A leucine at the end of a strand, just ahead of a pair of prolines, marks this site on KaiB, a bacterial circadian clock protein. The binder was a nanobody.

Target sequence: MASDFSKDPSPRLDPSPPIHHKQNEFYVLYLYVAGSNSHSRWAINELESICSEYLPGRHEIRIIDIYEHPDLAESERIVATPTLIKKLPPPLRKFIGDLSDRESILIGLDIW

Starting nanobody: EVQLVESGGGLVQAGGSLRLSCVASGIGANLDMMAWYRQPPGNERDWVATIYKEYLMYADSVKGRFTVSRDNAKNTLYLQMNSLEPEDTATYYCWDEERNIWGQGTLVTVSS

The two are predicted to dock like this:
């Protein structure tokens, strides 16, 4: 593998979640995948489905292939794929693992 | 490679105003997803404000008193702080959320 990984982001502490973050909020979600394979495509499709069902019209999804963007993977300290990070709204939340259990994802990323 | 440098902190009396600046430099620097956090003495870092595209988000404790803004031509993020209270005493940090890069912080002390 010839690609460089960039700096992983430092771990982020979750301040007490403000109540105002749960009303009419816009979500920015980063999905880290490893290459263009069936596992990555499934994870992308599942995330899109979740966002369409629970966050219609108020989400933005960005797909980060760790082989194409090793700097971003290093900055977030991605140790497994897929990894899903809620960048916005604050606080930052991270879910590591496959996306097969929607309820765990909604709870883990504080989506409502 | 991206660096953030905060400035503008200092001693101010309660009821006063202060403007913090955060200058981003280095290859790839931009202000697309930026936030202010603060760390009161002896406490954890608390979220203050975030700016992303047209979205401005504030913690309840600072709404109506603080304004986040940016000047992309100068690669500078601002935090205008009005009606300061002693509880606003903290080290203020800017954060590039996209790259997970923090500045060194600037101390704000609000005296009664």
């Amino acid at each position: 593998m010839a690609s460089d990984f960039s700096k992983d982001p430092s771990p982020r502490l979750d301040p007490s979640p403000p109540i105002h973050h749960k009303q009419n909020e816009f979500y920015v979600l980063y999905l880290y995948v490893a290459g263009s394979n069936s596992h990555s495509r499934w994870a992308i499709n599942e995330l899109e489905s979740i966002c369409s069902e629970y966050l219609p019209g108020r989400h933005e999804i960005r797909i980060i292939d760790i082989y194409e963007h090793p700097d971003l993977a290093e900055s977030e300290r991605i140790v497994a794929t897929p990894t899903l990070i809620k960048k916005l709204p604050p606080p930052l939340r991270k879910f590591i693992g496959d996306l097969s259990d929607r309820e765990s994802i909604l709870i883990g990323l504080d989506i409502w | 490679e991206v660096q953030l440098v905060e400035s503008g902190g200092g001693l101010v009396q309660a009821g006063g105003s202060l403007r913090l600046s955060c200058v981003a430099s280095g290859i790839g620097a931009n202000l697309d997803m930026m936030a202010w956090y603060r760390q009161p003495p002896g406490n954890e870092r608390d979220w203050v404000a975030t700016i992303y595209k047209e979205y401005l988000m504030y913690a309840d404790s600072v709404k109506g008193r603080f304004t986040v803004s940016r000047d992309n031509a100068k690669n500078t993020l601002y935090l205008q702080m009005n009606s300061l209270e002693p509880e606003d005493t903290a080290t203020y940090y800017c954060w590039d959320e996209e790259r997970n890069i923090w500045g060194q912080g600037t101390l704000v002390t609000v005296s009664s």

In the starting model that leucine, target L88, lay against binder M33, Y52 and M57. Nearby, binder K53 and E98 formed salt bridges with target E60 and R62, respectively. All structures and effects described here were computed, and none was measured. Each variant was made from the best design so far, called the reference, and compared with it.

## Variant 1: W95→R

Once W95→R was made in CDR3, the predicted interaction with the target stayed about the same. Tryptophan had only grazed target L92, and arginine did likewise. The pose shifted and binder E97 stopped resting against target K87, but the large ring seemed to contribute little. The starting design remained the reference.

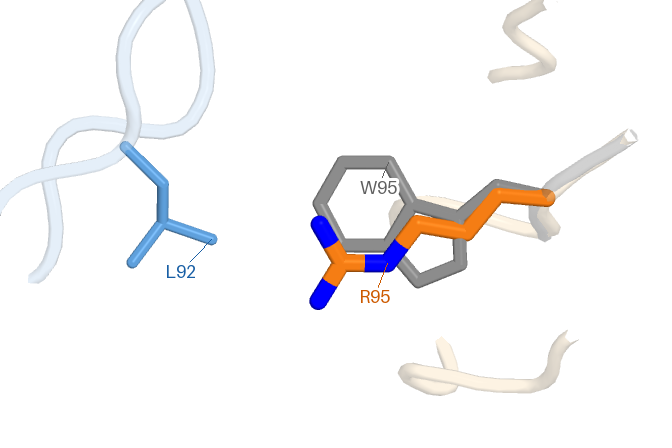
W95→R near target L92, with the old binder laid onto the new pose, the old side chain gray, the new one orange and the target residue blue. Only one of the repeated predictions is pictured each time, with dashes for its possible hydrogen bonds; the text goes by what most predictions agree on, which may be fewer bonds.

## Variant 2: Y52→F, W95→E, E97→D

Y52→F in CDR2, with W95→E and E97→D in CDR3, was a predicted loser for binding. The variant could not be placed reliably, so its contacts are unknown. Phenylalanine lacks the hydroxyl that binder Y52 could offer target E60, and aspartate has less reach toward target K87, but no single substitution could be blamed.

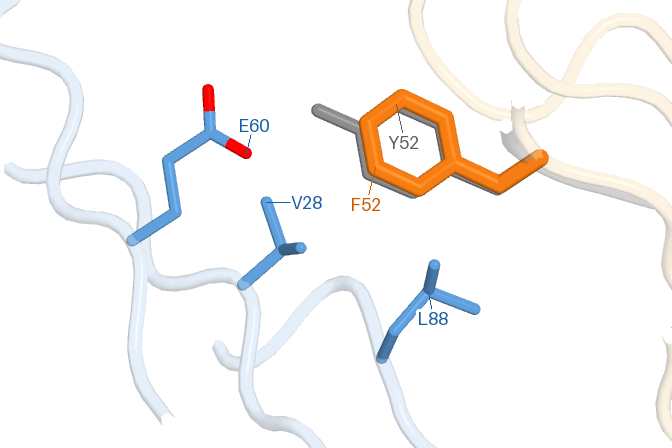
Y52→F with target V28, E60 and L88, the variant laid onto the earlier design's pose.

## Variant 3: M57→R

With M57→R in CDR2, the modelled complex was likely tighter than with the reference. Methionine had leaned on target L88, whereas arginine formed a salt bridge with target E25. As the pose shifted, binder Y55 moved against L88 and binder N100 met target E76. The gain plausibly came from adding a charge pair while the leucine stayed covered. This variant became the reference.

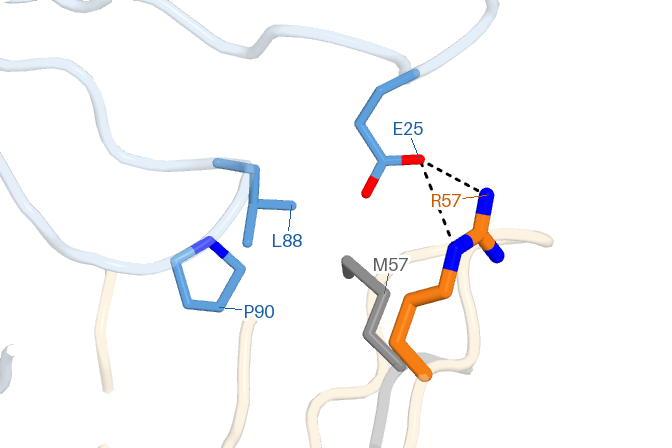
M57→R with target E25, L88 and P90.

## Variant 4: E97→L

The computed verdict on E97→L in CDR3 was strongly beneficial. Leucine kept the backbone hydrogen bond to target K87, though it no longer lay against that residue. In the shifted pose binder I101 reached target S75, while binder N100 lost its hydrogen bond to the S75 backbone.

These contacts hardly explain so large a gain. One possibility is that the glutamate had paid to shed water at the interface without forming a salt bridge in return. L97 was carried forward with R57.

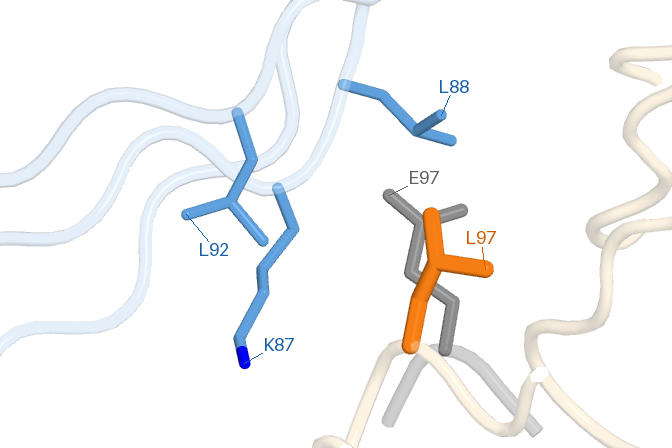
E97→L with target K87, L88 and L92.

## Variant 5: T50→G

Swapped into the reference, T50→G in CDR2 severely impaired predicted binding. Threonine had only brushed target L88 and P90, and glycine made no lasting contact. Yet the pose moved: binder M33 left target K87 and L88 for E60, and binder Y52 lost its hydrogen bond to E60. Threonine may brace these neighbours in a way that flexible glycine cannot.

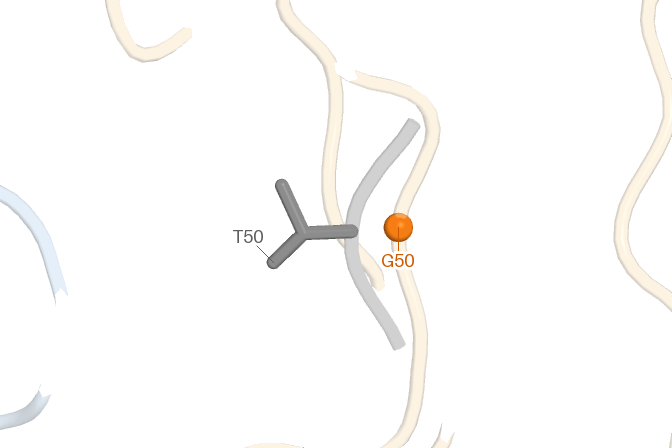
T50→G, with the old binder laid onto the new pose and no target residue near enough to draw.

## Variant 6: Y55→T

Computed against the reference, Y55→T in CDR2 came out flat for binding. Tyrosine had hydrogen-bonded to target E25 and covered L88 and P89, while threonine held no steady contact. Binder E98 picked up target L72 as the pose shifted. The ring appeared dispensable despite its contacts, and the reference was unchanged.

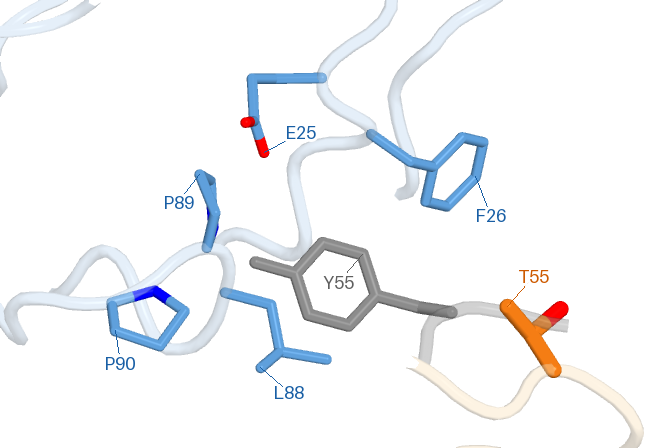
Y55→T with target E25, F26, L88, P89 and P90.

## Variant 7: M33→Y

Once M33→Y was made in CDR1, the predicted interaction was badly undermined. Methionine had fitted against target Y30, K87 and L88, and tyrosine traded that for a hydrogen bond to target R62. The pose shifted, and binder R57 lost its salt bridge to target E25. A rigid ring was probably too bulky for this space.

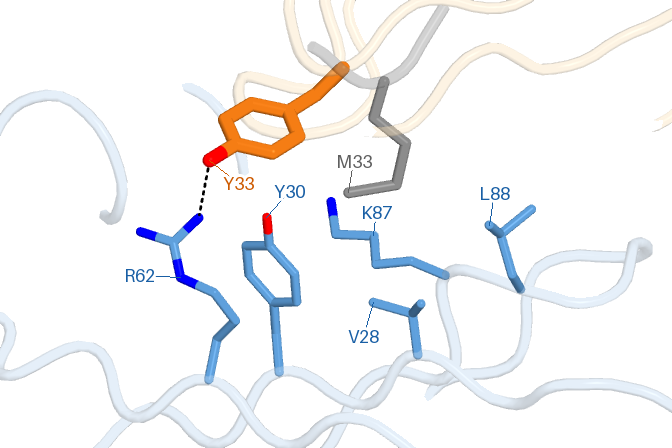
M33→Y with target V28, Y30, R62, K87 and L88.

## Variant 8: T50→S, Y55→R, L97→F

T50→S and Y55→R in CDR2, with L97→F in CDR3, made a losing combination for predicted binding. Serine skimmed target L88 and P90 as threonine had. Arginine gave up the tyrosine's contacts for target F26, and phenylalanine added packing against target K87 and L88. Binder M33 lost L88, perhaps crowded by the new ring, though this variant could not separate the causes.

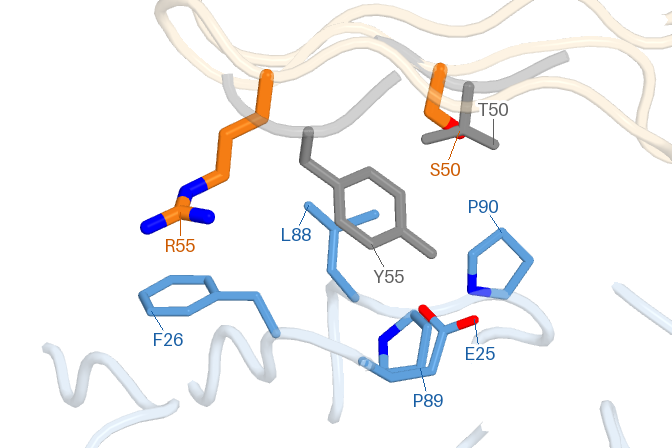
Y55→R and T50→S with target E25, F26, L88, P89 and P90.

## Variant 9: N100→H

The modelled complex bearing N100→H in CDR3 was likely looser than the reference. Histidine kept asparagine's contact with target E76 and added a hydrogen bond to it. However, binder E98 lost its hydrogen bond to target Y30, and binder I101 left target S75. Accommodating the ring may have cost the loop more than the new bond returned.

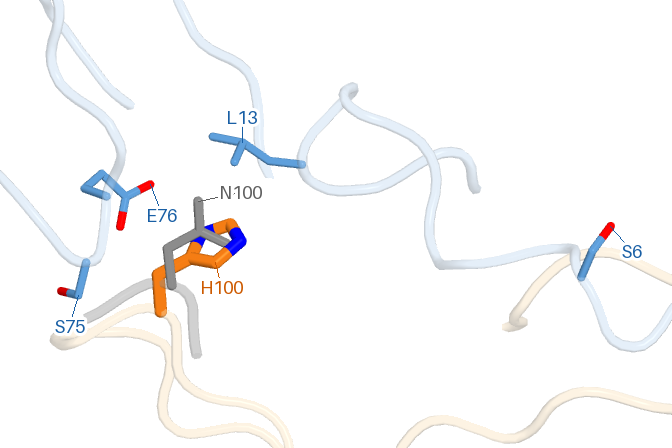
N100→H with target S6, L13, S75 and E76.

## Variant 10: M33→I, E98→D, R99→I

M33→I in CDR1, with E98→D and R99→I in CDR3, was judged inconsequential for predicted binding. Binder I33 held target Y30 and L88 but not K87. Binder D98 kept the bonds to target Y30 and R62 while losing the backbone bond to K87, and binder I99 added target L72. Binder D32 and Y52 also engaged R62. Gains and losses seemed to cancel, and the variant was not adopted.

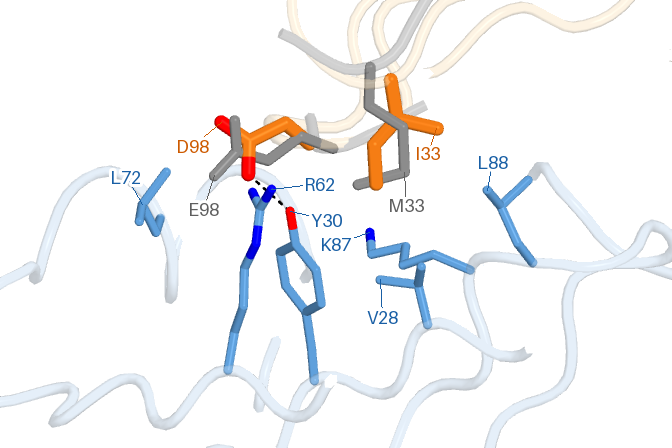
E98→D and M33→I with target V28, Y30, R62, L72, K87 and L88.

## Variant 11: M33→S, R57→M, E98→W

Introduced together, M33→S, R57→M and E98→W, one in each CDR, sharply impaired predicted binding. The nanobody took a different pose, with serine making no stable contact. Methionine lay against target F5 and L88, and tryptophan spread over target Y30, R62, I64 and L72. This new nonpolar contact apparently could not replace the packing of binder M33 and the salt bridges to target E25 and R62.

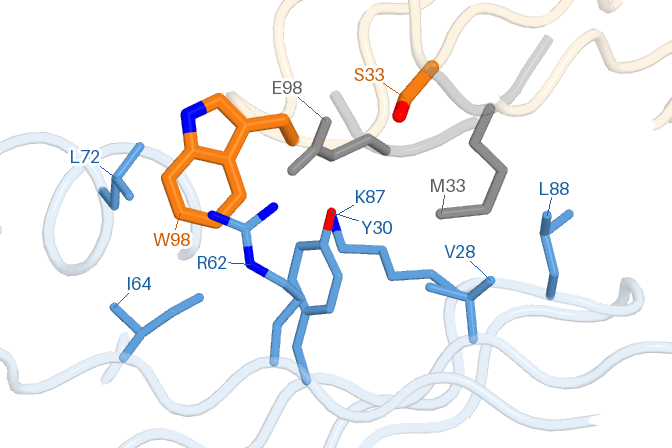
E98→W and M33→S with target residues including Y30, R62, I64, L72 and L88.

## Variant 12: Y52→N, R99→K, I101→K

The computed outcome of Y52→N in CDR2, with R99→K and I101→K in CDR3, was strongly negative for binding. In a different pose, asparagine still hydrogen-bonded to target E60 but lost the ring's packing against V28, E60 and L88. Binder K99 kept the backbone bond to target S75 and added L72, while binder K101 found no steady partner. Lost hydrophobic surface at binder 52, 101 or both is a plausible cause.

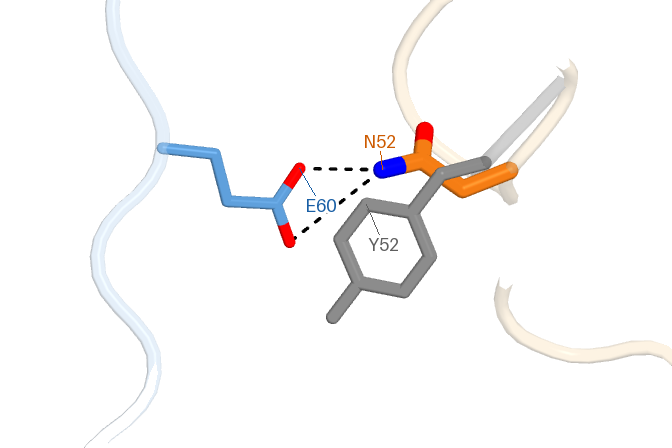
Y52→N near target E60, with the old binder laid onto the new pose.

## Variant 13: R99→H

Once R99→H was made in CDR3, the predicted interaction was weakened. Histidine retained the backbone hydrogen bond to target S75 and gained contact with L72. As with N100→H, though, binder E98 lost its hydrogen bond to target Y30 and binder I101 came off S75. Histidine at either position seemed to unsettle its neighbours.

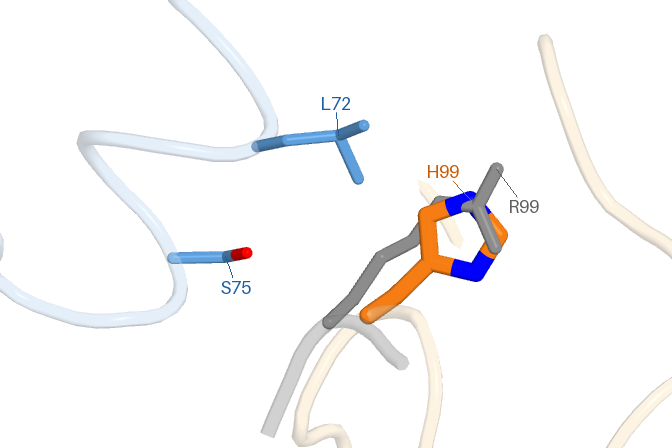
R99→H with target L72 and S75.

## Variant 14: M33→I

On its own, M33→I in CDR1 could be called neutral for predicted binding. Isoleucine kept methionine's contacts with target Y30, K87 and L88 and added V28. Binder D32 bonded to target Y30 and R62, and binder Y52 to R62, while binder E98 lost its backbone bond to K87 and binder I101 left target S75. An aliphatic side chain of similar size appeared to fit where tyrosine had not. The reference kept M33.

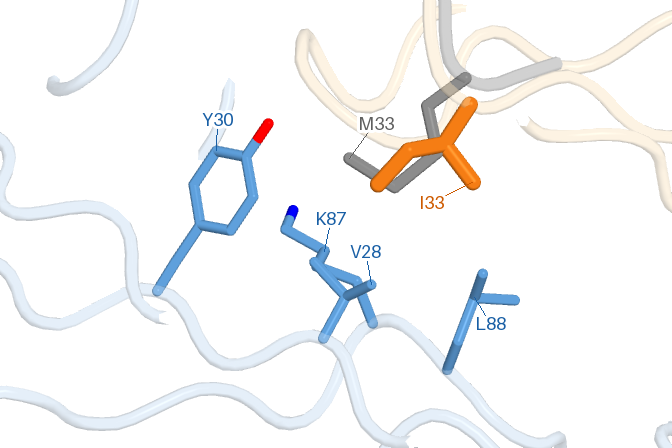
M33→I with target V28, Y30, K87 and L88.

## Variant 15: Y55→R

The modelled complex bearing Y55→R in CDR2 was likely no tighter or looser than the reference. Arginine lay against target F26 in place of tyrosine's contacts with E25, L88 and P89. This again suggested a tolerant position, and pointed to T50→S, L97→F or the combination as the trouble in variant 8. The reference stood.

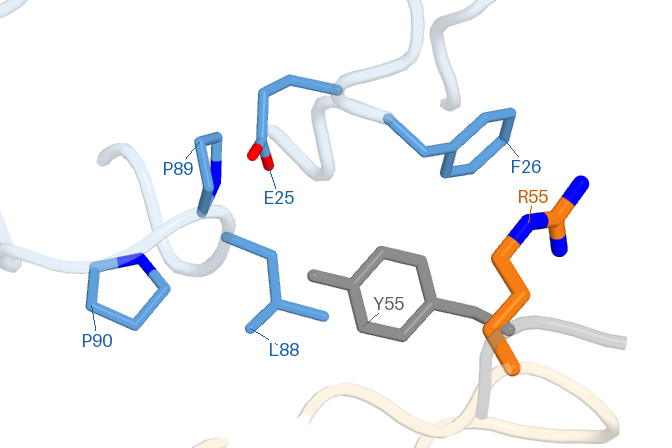
Y55→R with target E25, F26, L88, P89 and P90.

## Variant 16: Y52→W, Y55→N, L97→I

For Y52→W and Y55→N in CDR2, with L97→I in CDR3, the computed verdict was highly detrimental. Tryptophan covered target V28, Y30, E60 and R62 but lacked tyrosine's hydrogen bond to E60 and its contact with L88. Asparagine made no lasting contact, and isoleucine added packing against target K87. Binder M33 lost target Y30, K87 and L88, and binder K53 came close to the like-charged target R62. The larger ring may have displaced M33, although it was never tested alone.

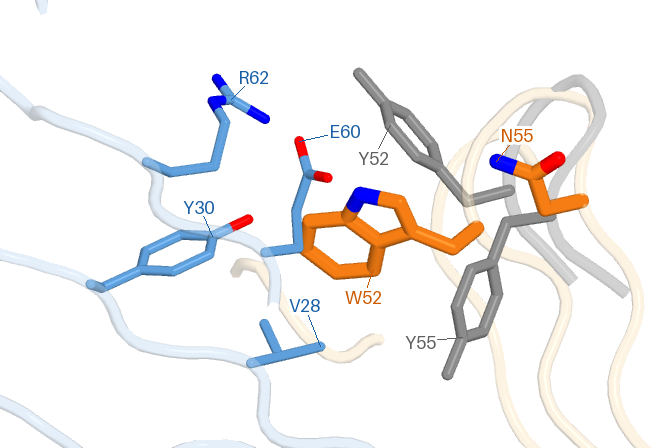
Y52→W and Y55→N with target V28, Y30, E60 and R62, the old binder laid onto the new pose.

## Variant 17: M33→I, W95→A, E98→D

Swapped into the reference, M33→I in CDR1 with W95→A and E98→D in CDR3 boosted predicted binding. Isoleucine sat against target Y30 and L88, and alanine gave up tryptophan's contact with target L92. Aspartate kept the hydrogen bond to Y30 and the salt bridge to target R62. In the shifted pose R62 also gained a salt bridge from binder D32 and a hydrogen bond from binder Y52, while binder K53 lost its pairing with target E60.

Variant 10 had shown the same network around R62 without a benefit. Trimming binder residue 95 or retaining R99 may therefore have mattered in this setting, but W95→A was never isolated. All three substitutions entered the reference.

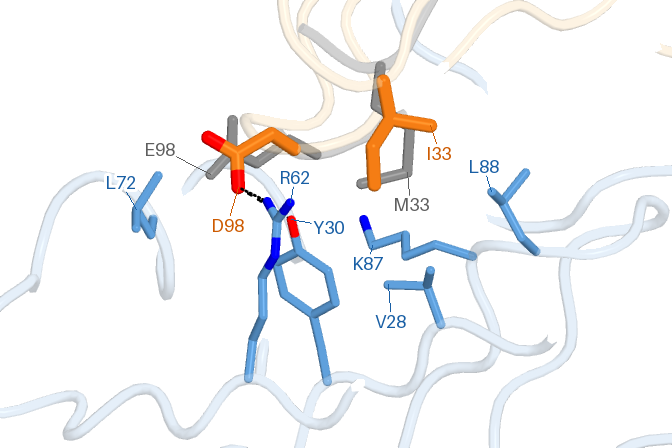
E98→D and M33→I with target V28, Y30, R62, L72, K87 and L88.

## Variant 18: T50→M

Computed against the new reference, T50→M in CDR2 was negative for binding. Methionine kept threonine's contact with target L88 and extended to P90, and binder K53 regained target E60. But binder I33 lost L88, and binder framework residue Y37 let go of target D14. Taken with the glycine result, this suggested a position suited to a compact side chain.

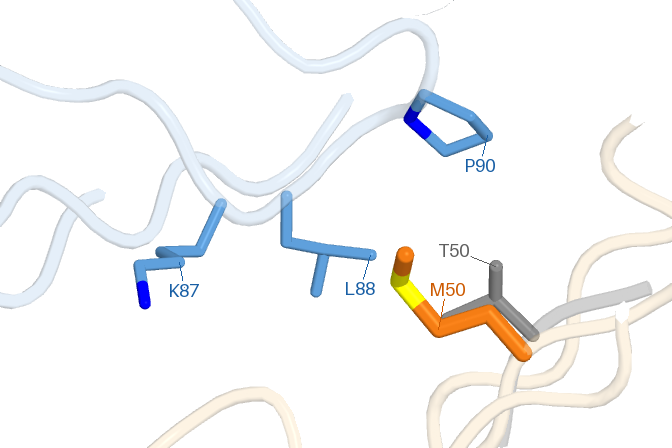
T50→M with target K87, L88 and P90.

## Variant 19: Y55→F

Once Y55→F was made in CDR2, the predicted interaction was essentially preserved. Phenylalanine stayed against target F26 and L88 but lost P89 and the hydrogen bond to E25. Binder I33 and T50 slipped off L88, while binder K53 paired with target E60 and binder R57 reached target P90. The hydroxyl appeared to matter little, and the reference kept Y55.

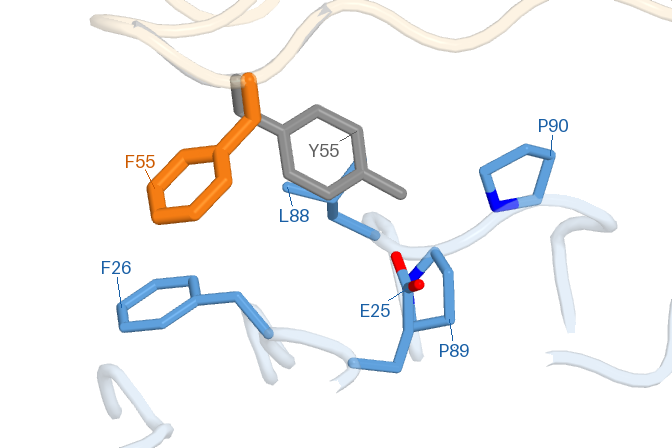
Y55→F with target E25, F26, L88, P89 and P90.

## The resulting design

The best design was variant 17, carrying M33→I, M57→R, W95→A, E97→L and E98→D. It was predicted to bind far better than the start, and its interface was modelled with confidence.

Final sequence: EVQLVESGGGLVQAGGSLRLSCVASGIGANLDIMAWYRQPPGNERDWVATIYKEYLRYADSVKGRFTVSRDNAKNTLYLQMNSLEPEDTATYYCADLDRNIWGQGTLVTVSS

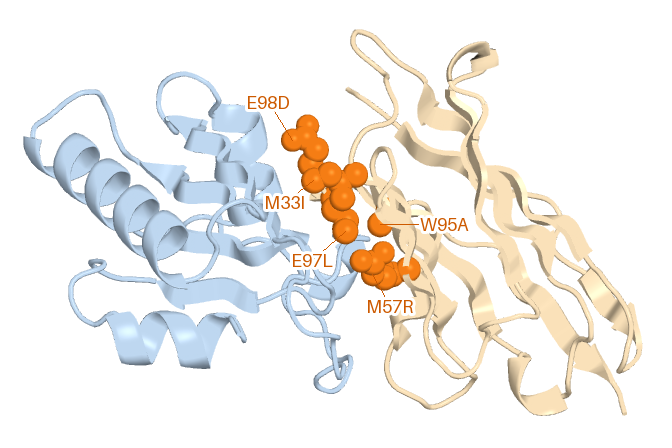
The whole final complex, with the target pale blue, the binder pale orange and the side chains that differ from the start as orange spheres.

## What KaiB wants from a binder

The predictions favored a snug cover over target L88 and Y30, bordered by matched charges. On the binder, that meant methionine or isoleucine at 33, threonine at 50, and tyrosine at 52, which both covered target V28 and L88 and hydrogen-bonded to E60 and R62. Arginine at 57 paired with target E25, and acidic residues at 32 and 98 paired with target R62. Leucine in place of glutamate at 97, keeping the backbone bond to target K87, gave the largest predicted gain.

Binder position 55 accepted varied side chains, and 95 did not need its tryptophan. Binder framework residues Y37, E44, R45, W47 and W102 met the target's N-terminal loop, but were never varied.

The predictions disfavored tyrosine at binder position 33, glycine or methionine at 50, and histidine at 99 or 100. Every variant that replaced binder Y52 or removed the acid at 98 also fared worse, though always alongside other substitutions. Above all, they argued against gaining a local contact at the cost of the neighbours' hold on target L88 and Y30.